Substitutions in a minibinder against Trichinella dynein light chain

The target is dynein light chain from Trichinella: MSDHLEKFEKSLSEKYSRNVVILCQEMPNRYVALAVHVAAKGINRELPMEKIVDRIVEACTRAKGHSHWNCIAAPRFGFDVSYAEEYMLQFKIDNHSFLLFRTKEKCGNGEEE

The starting minibinder has the sequence: MLLILEVDGDEFYIKLSLGRRKRSNESIAFTVIFDTENGDVEIIIEIFSDDDDDDDDDELHIRVTIRDSDGDEKEIVYNVGSFFAFDVR

A model of the two together, with the target as the first chain:
């Protein structure tokens, strides 16, 4: 983990008074901060986890339109994703593990020649 | 779409935002490995389009494969909208 990520991780942990660990980050820090914010706030409010993952996806979709976001939450687990774009994040808040990733959107400039 | 899976007393919450696919035969796959005292439990979730459907629409299927710590494997296949179309909720 780079020095930048360690400082970012520490600041998030202090901000929410929770143990935030970023295991793998393949997205800009602003999306990481958004996802952690939504997750930590939901945990602090004791929201059901299904609501938390829904809010994470909803917030990310609102922040980056024309994107398909997916989120998995569970205790203690590892991930392997074979179809994600470069936007992928694996993080933990205390004993809650999250995987957030963006799937490729099909709309765009295909071969139209 | 939201999937809720229970493994060894723990619940897995999977929120998917499935895009429109322009081609059949493409799939999304991810594996979750849950560590238990007796070994790993592996959950494989595959999202794919049926490539031999008569209507050629984006009919998405979800295959959930659970291999428990004893090595037993279960496989369940869902159509989108059959059991887990919670995106409107």
């Amino acid at each position: 983990m780079s020095d930048h990520l360690e400082k970012f991780e520490k600041s998030l942990s202090e901000k929410y008074s929770r143990n935030v660990v970023i295991l793998c980050q393949e997205m800009p820090n602003r999306y990481v901060a958004l996802a952690v914010h939504v997750a930590a706030k939901g945990i602090n409010r004791e929201l059901p986890m299904e609501k938390i993952v829904d809010r994470i996806v909803e917030a990310c979709t609102r922040a980056k339109g024309h994107s398909h976001w997916n989120c998995i939450a569970a205790p203690r687990f590892g991930f392997d994703v074979s179809y994600a774009e470069e936007y992928m994040l694996q993080f933990k808040i205390d004993n809650h593990s999250f995987l957030l990733f963006r799937t490729k959107e099909k709309c765009g400039n295909g071969e139209e020649e | 779409m939201l999937l809720i899976l229970e493994v060894d007393g723990d619940e897995f919450y999977i929120k998917l935002s499935l895009g429109r696919r322009k081609r059949s035969n493409e799939s999304i796959a991810f594996t979750v490995i849950f560590d238990t005292e007796n070994g790993d439990v592996e959950i494989i979730i595959e999202i794919f389009s049926d490539d031999d459907d008569d209507d050629d629409d984006d009919e998405l299927h979800i295959r959930v494969t659970i291999r428990d710590s004893d090595g037993d494997e279960k496989e369940i296949v869902y159509n989108v909208g059959s059991f887990f179309a919670f995106d409107v909720r």

All structures and binding changes described here are computational predictions rather than observations.

The first trial makes Y13F in the starting design, which serves as the parent. Y13, on binder strand 2, rests against target M49, E50 and V53 and forms a backbone hydrogen bond with A73. The substitution is predicted to leave binding about where it was, so the parent stays. Phenylalanine keeps these contacts, suggesting that the hydroxyl is dispensable.

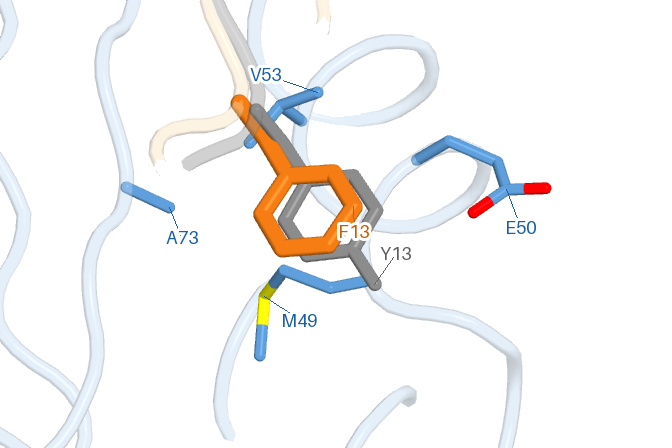
Y13F beside target M49, E50, V53 and A73, with the old side chain gray, the new one orange and target residues blue. Here and below, any dashes link polar atoms that lie close in one sampled model; only those that persist from model to model count as bonds in the text.

Trial 2 makes I33T on strand 3, where the binder's backbone pairs with target G78. Carrying I33T, the binder is expected to attach about as firmly, and the parent is unchanged. The hydrogen bond persists, presumably because it needs only main-chain atoms.

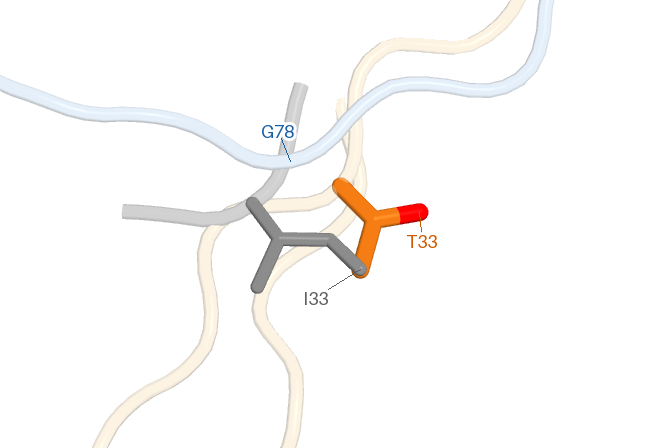
I33T beside target G78.

Trial 3 combines E11V, Y13M, E26N and S27F. Apart from Y13, these binder residues touch the target lightly or have no lasting contact. In simulations, the variant is predicted to bind less favorably than the parent and is dropped. The model cannot place it reliably. Losing the ring at position 13 may matter, but no substitution is isolated.

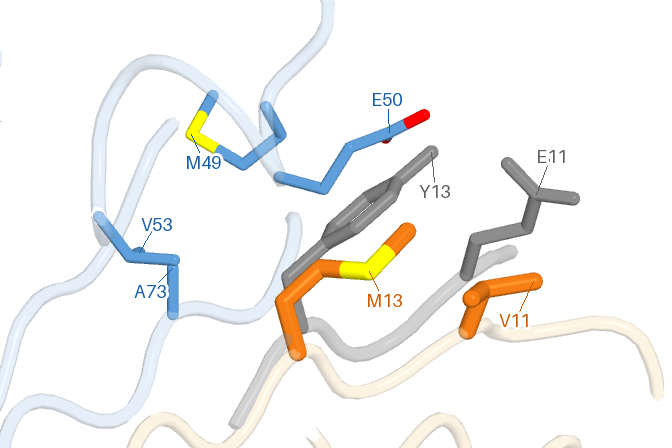
Y13M and E11V with target M49, E50, V53 and A73.

Trial 4 joins Y13F with K15L and L16E on strand 2. K15 lies against target V53, D54 and V57 and forms a salt bridge with D54, while L16 contacts target N70. The modeled complex suggests that the set loosens binding, and it is discarded. No dependable binding geometry emerges. Since Y13F alone is neutral, suspicion falls on the lost salt bridge or the new charge at position 16.

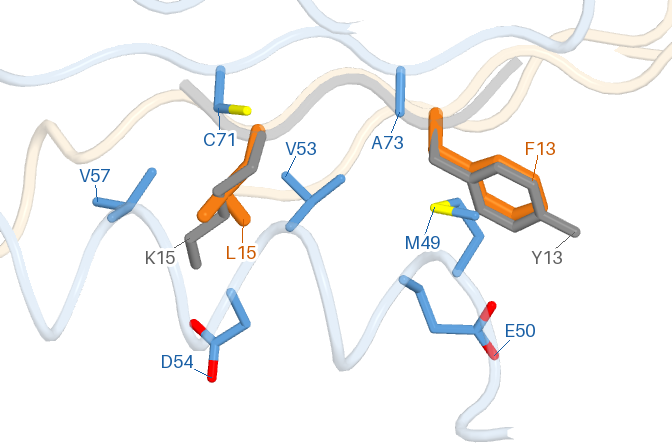
K15L and Y13F with target M49, E50, V53, D54 and V57.

Trial 5 makes I14Y, K22R, S27A and I33V. Binder I14 sits against target I72, and K22 grazes target K106 and C107. S27 has no lasting contact, and I33 pairs through its backbone. Placed in the parent, the set shifts predicted binding unfavorably and is not kept. The arrangement of the complex becomes uncertain, perhaps because tyrosine is too bulky beside I72.

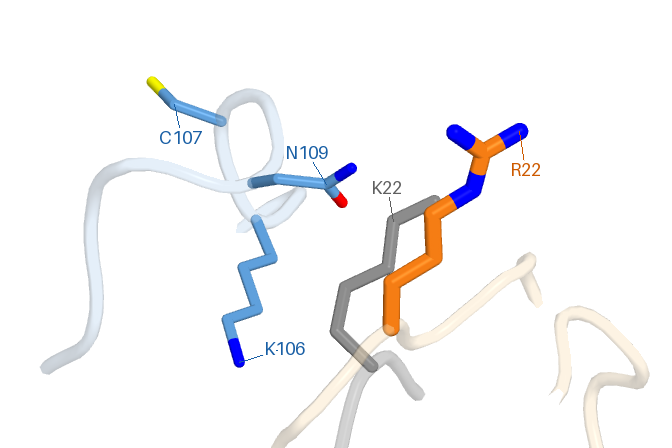
K22R near target K106, C107 and N109.

Trial 6 makes I14A and K22Q, again altering the partner of target I72 and the lightly engaged loop residue. Carrying both, the binder is expected to attach less firmly, so the parent stands. Again the model finds no reliable placement. With both larger and smaller replacements faring poorly, position 14 may need an isoleucine-sized group, although both trials also alter K22.

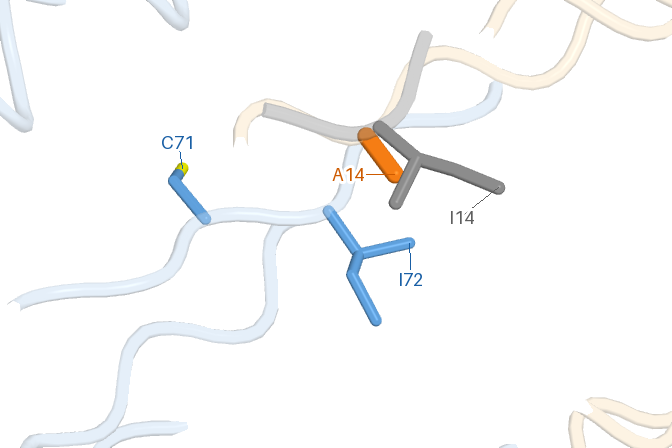
I14A beside target C71 and I72.

Trial 7 makes L3I, E6K, K15L and F86I. Only K15, the partner of target D54, has lasting contact with the target. In simulations, the variant is predicted to bind more favorably and becomes the parent. L15 gives up the salt bridge but still covers target V53, D54 and V57 and keeps the backbone bond to C71. Leucine plausibly suits the two valines, though the other substitutions may contribute. The result also points toward L16E as the difficulty in trial 4.

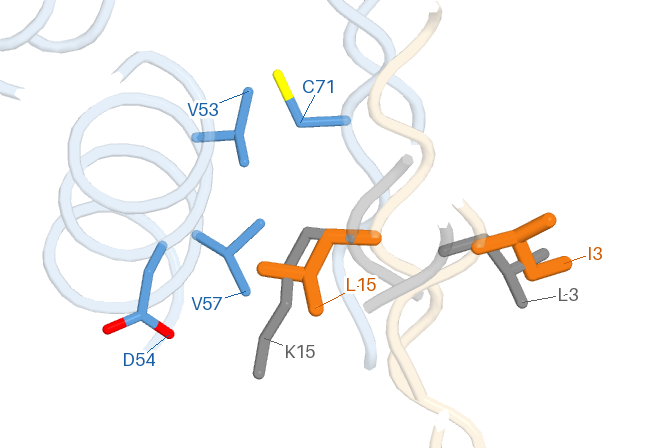
K15L and L3I, with target V53, D54, V57 and C71.

Trial 8 makes D10E, S17T and F30V. In the parent, D10 touches target P75 and forms a salt bridge with R76, S17 meets target H68 and N70, and F30 lies against target I72, V81 and F101. The modeled complex suggests little change in binding, and the set is not adopted. E10 loses the salt bridge and V30 retains only V81, while T17 adds a hydrogen bond to the backbone of target W69. Gains and losses may offset each other.

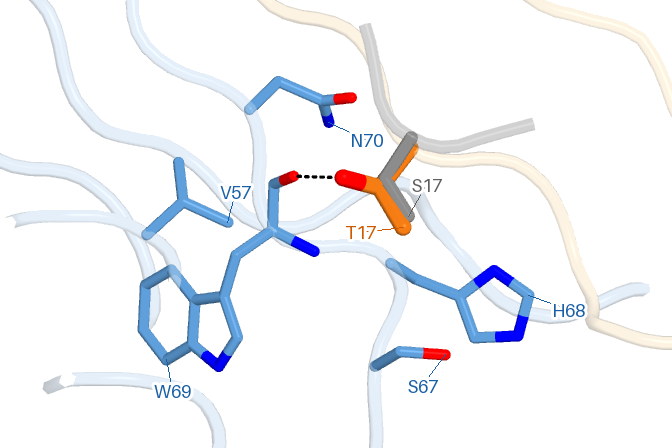
S17T among target V57, S67, H68, W69 and N70.

Trial 9 pairs F12D with F30L. Binder F12 covers target A74 and F77, and F30 occupies the nonpolar patch just described. Placed in the parent, the pair shifts predicted binding very unfavorably and is rejected. The complex has no trustworthy geometry. Since the variant with valine at position 30 holds up, the likelier cause is aspartate's charge against a hydrophobic surface.

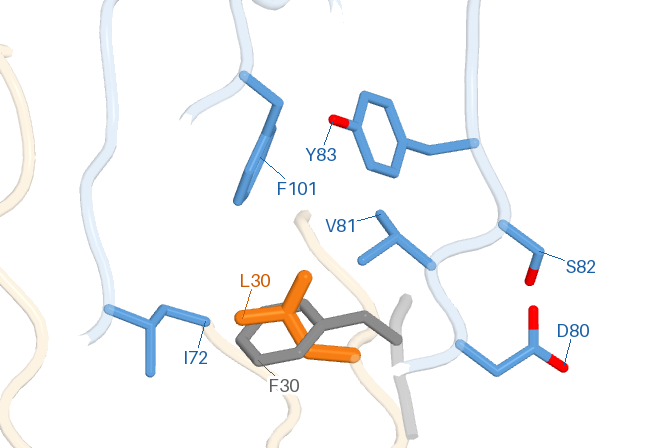
F30L near target I72, V81, Y83 and F101.

Trial 10 makes F12L, I28R and T31I. Binder F12 covers target A74 and F77, I28 touches target Y83, and T31 pairs with the backbone of target D80. Carrying all three substitutions, the binder is expected to attach more firmly, and it becomes the parent. L12 stays on A74, R28 hydrogen-bonds to target T103 and the backbone of K104, and I31 adds side-chain contact with D80. Binder D35 also gains backbone pairing with target R76, although F30 loses target I72. The gain cannot be assigned to one substitution.

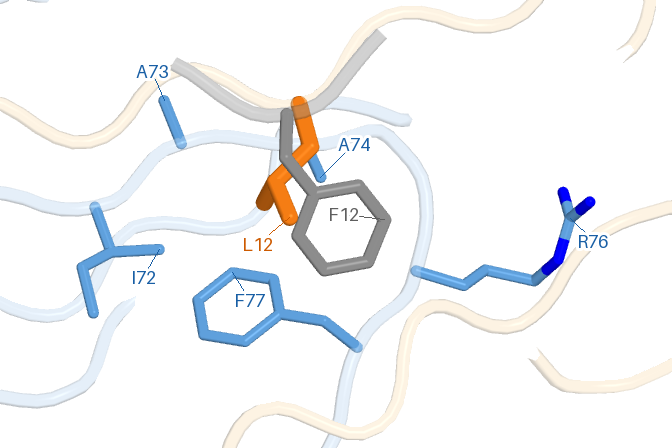
F12L near target I72, A74 and F77.

Trial 11 makes L15E, replacing the leucine that covers target V53, D54 and V57. In simulations, the variant is predicted to bind less favorably than the parent, and leucine is retained. Glutamate reaches the same residues but brings a negative charge close to D54, so repulsion is a likely cause. Hydrogen bonds from binder S17 and D35 are also lost.

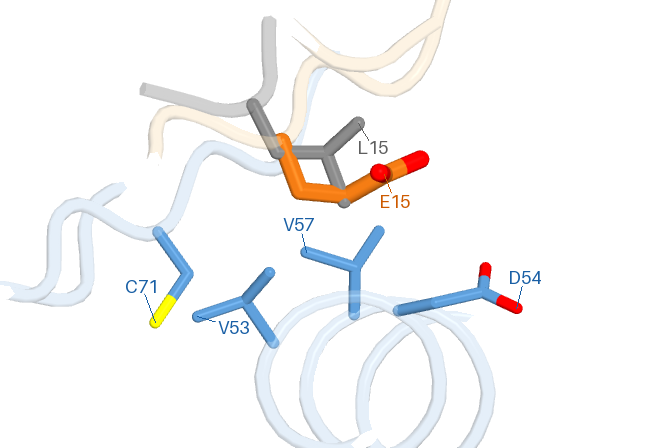
L15E against target V53, D54, V57 and C71.

Trial 12 combines D35E with F83K. Binder D35 has a backbone bond and a salt bridge to target R76, whereas F83, on strand 7, has no lasting contact. The modeled complex suggests that the pair tightens binding, and both enter the parent. E35 preserves the interactions with R76 and also reaches target F77, while K83 forms a salt bridge with target E50. Either the longer reach or the new charge pairing could account for the gain.

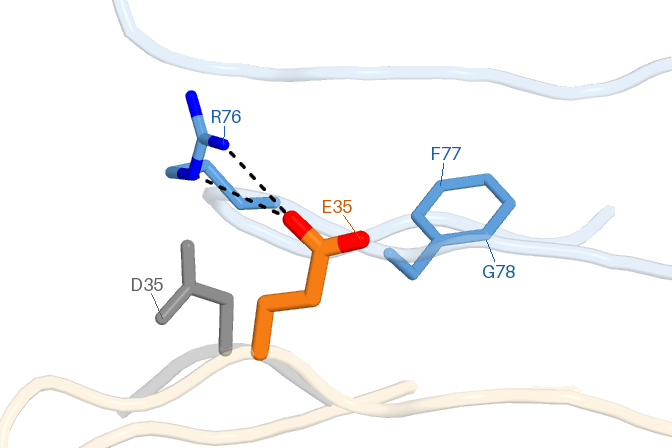
D35E beside target R76, F77 and G78.

Trial 13 makes E11D, L12M, Y13V and I31L. E11 only brushes the target, L12 rests on target A74, Y13 on M49 and E50, and I31 pairs with D80. Placed in the parent, the set shifts predicted binding unfavorably and is left behind. M12 adds contacts with target I72 and F77, and V13 with V53, but the salt bridge from binder K83 disappears. That loss may be responsible, or, as trial 3 also hints, the missing ring at position 13.

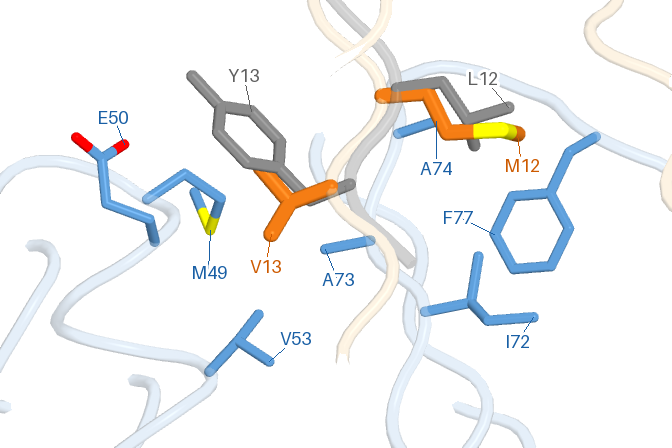
Y13V and L12M with target M49, E50, V53, I72, A74 and F77.

Trial 14 makes L15A, shortening the side chain over target V53, D54 and V57. Carrying L15A, the binder is expected to attach much less firmly, and the parent stays. Alanine still meets the valines but not D54, and both S17 and E35 of the binder lose hydrogen bonds. Lysine, leucine and glutamate all span this helical patch, and a methyl group probably covers too little of it.

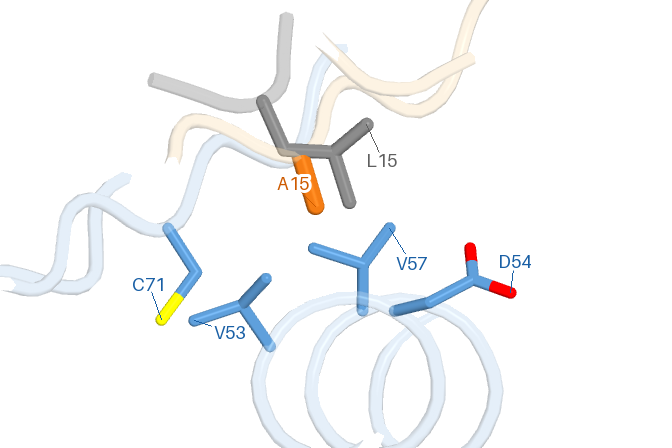
L15A against target V53, D54, V57 and C71.

Trial 15 makes R28K on strand 3. In the current parent, R28 only skims target T103 and E105. In simulations, the variant is predicted to bind about as favorably as the parent, which keeps its arginine. Lysine rests against T103 and forms a salt bridge with E105, but a pairing that is probably exposed to water may be worth little.

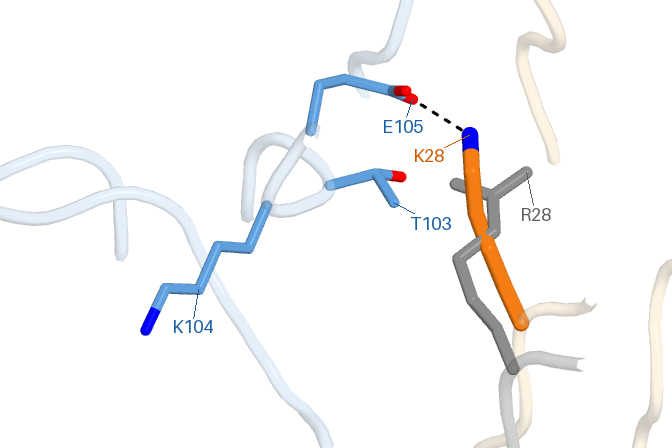
R28K near target T103, K104 and E105.

Trial 16 makes S24L, at a binder loop residue with no lasting target contact. The modeled complex suggests that S24L tightens binding, and the variant becomes the parent. Leucine does not engage the target either, so the contacts do not explain the gain.

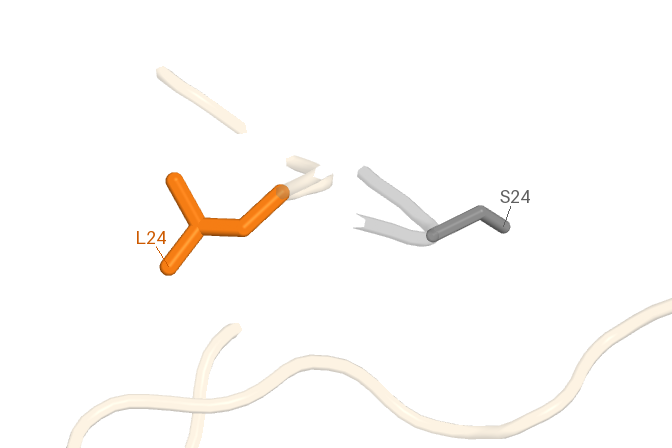
S24L, with the earlier binder superimposed on the variant and no target residue near enough to be drawn.

Trial 17 makes V32N on strand 3, where valine nestles against target I72 and F77. Placed in the parent, it shifts predicted binding very unfavorably and is discarded. Asparagine barely reaches these residues, and binder E35 loses its backbone pairing with target R76. A polar amide apparently cannot replace valine on this hydrophobic surface.

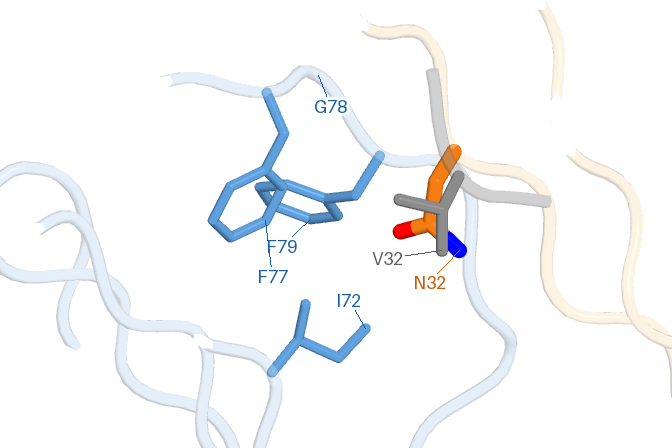
V32N near target I72, F77, G78 and F79.

Trial 18 pairs F34L with F84L. Binder F34 lies against target A74, while F84 has no lasting contact. Carrying both substitutions, the binder is expected to attach with roughly equal firmness, and the parent stands. L34 only grazes the target and binder E35 loses touch with target F77, suggesting that these contacts are secondary.

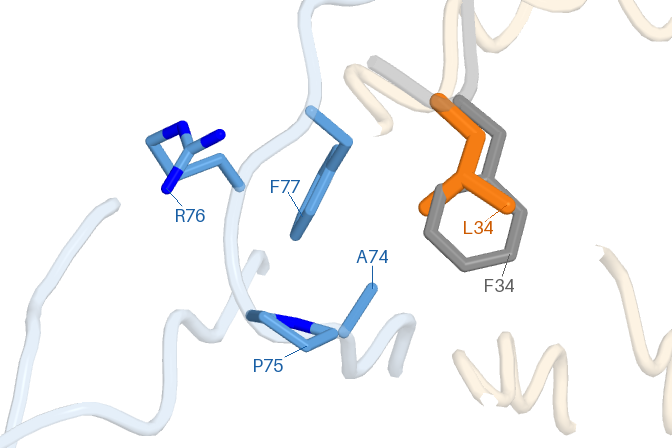
F34L near target A74, P75, R76 and F77.

The best design overall comes from trial 16 and carries L3I, E6K, F12L, K15L, S24L, I28R, T31I, D35E, F83K and F86I. Its interface is modeled with confidence, and it is predicted to bind far better than the starting design. Its sequence is: MLIILKVDGDELYILLSLGRRKRLNESRAFIVIFETENGDVEIIIEIFSDDDDDDDDDELHIRVTIRDSDGDEKEIVYNVGSKFAIDVR

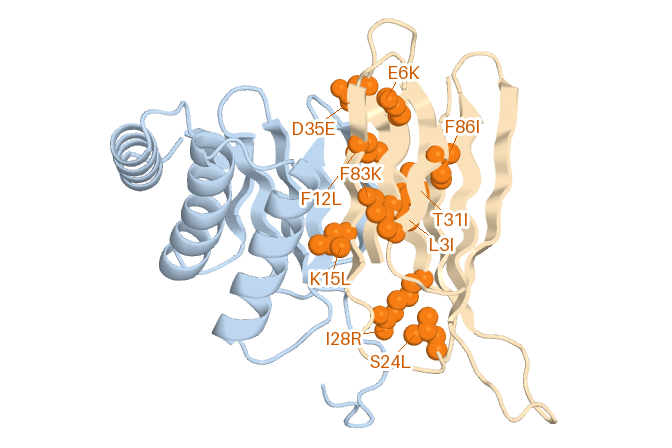
The final complex, with the target pale blue, the binder pale orange and the side chains that differ from the start as orange spheres.

The predictions favor a binder that pairs strand 2 with the target backbone at W69, C71 and A73, and strand 3 at R76, G78 and D80. The clearest side-chain preferences are for leucine at binder position 15, over target V53, D54 and V57, and a nonpolar residue such as valine at 32, against target I72 and F77. Combined substitutions more tentatively support a hydrophobic residue at 12, an aromatic ring at 13, isoleucine at 14, and charges that complement the target: glutamate at 35 for R76 and lysine at 83 for E50. Position 28 accepts either arginine or lysine, and positions 30, 33 and 34 appear to tolerate smaller side chains. The predictions argue against alanine or glutamate at 15 and asparagine at 32 and, less certainly, against acidic residues at 12 or 16 and large changes of size at 14.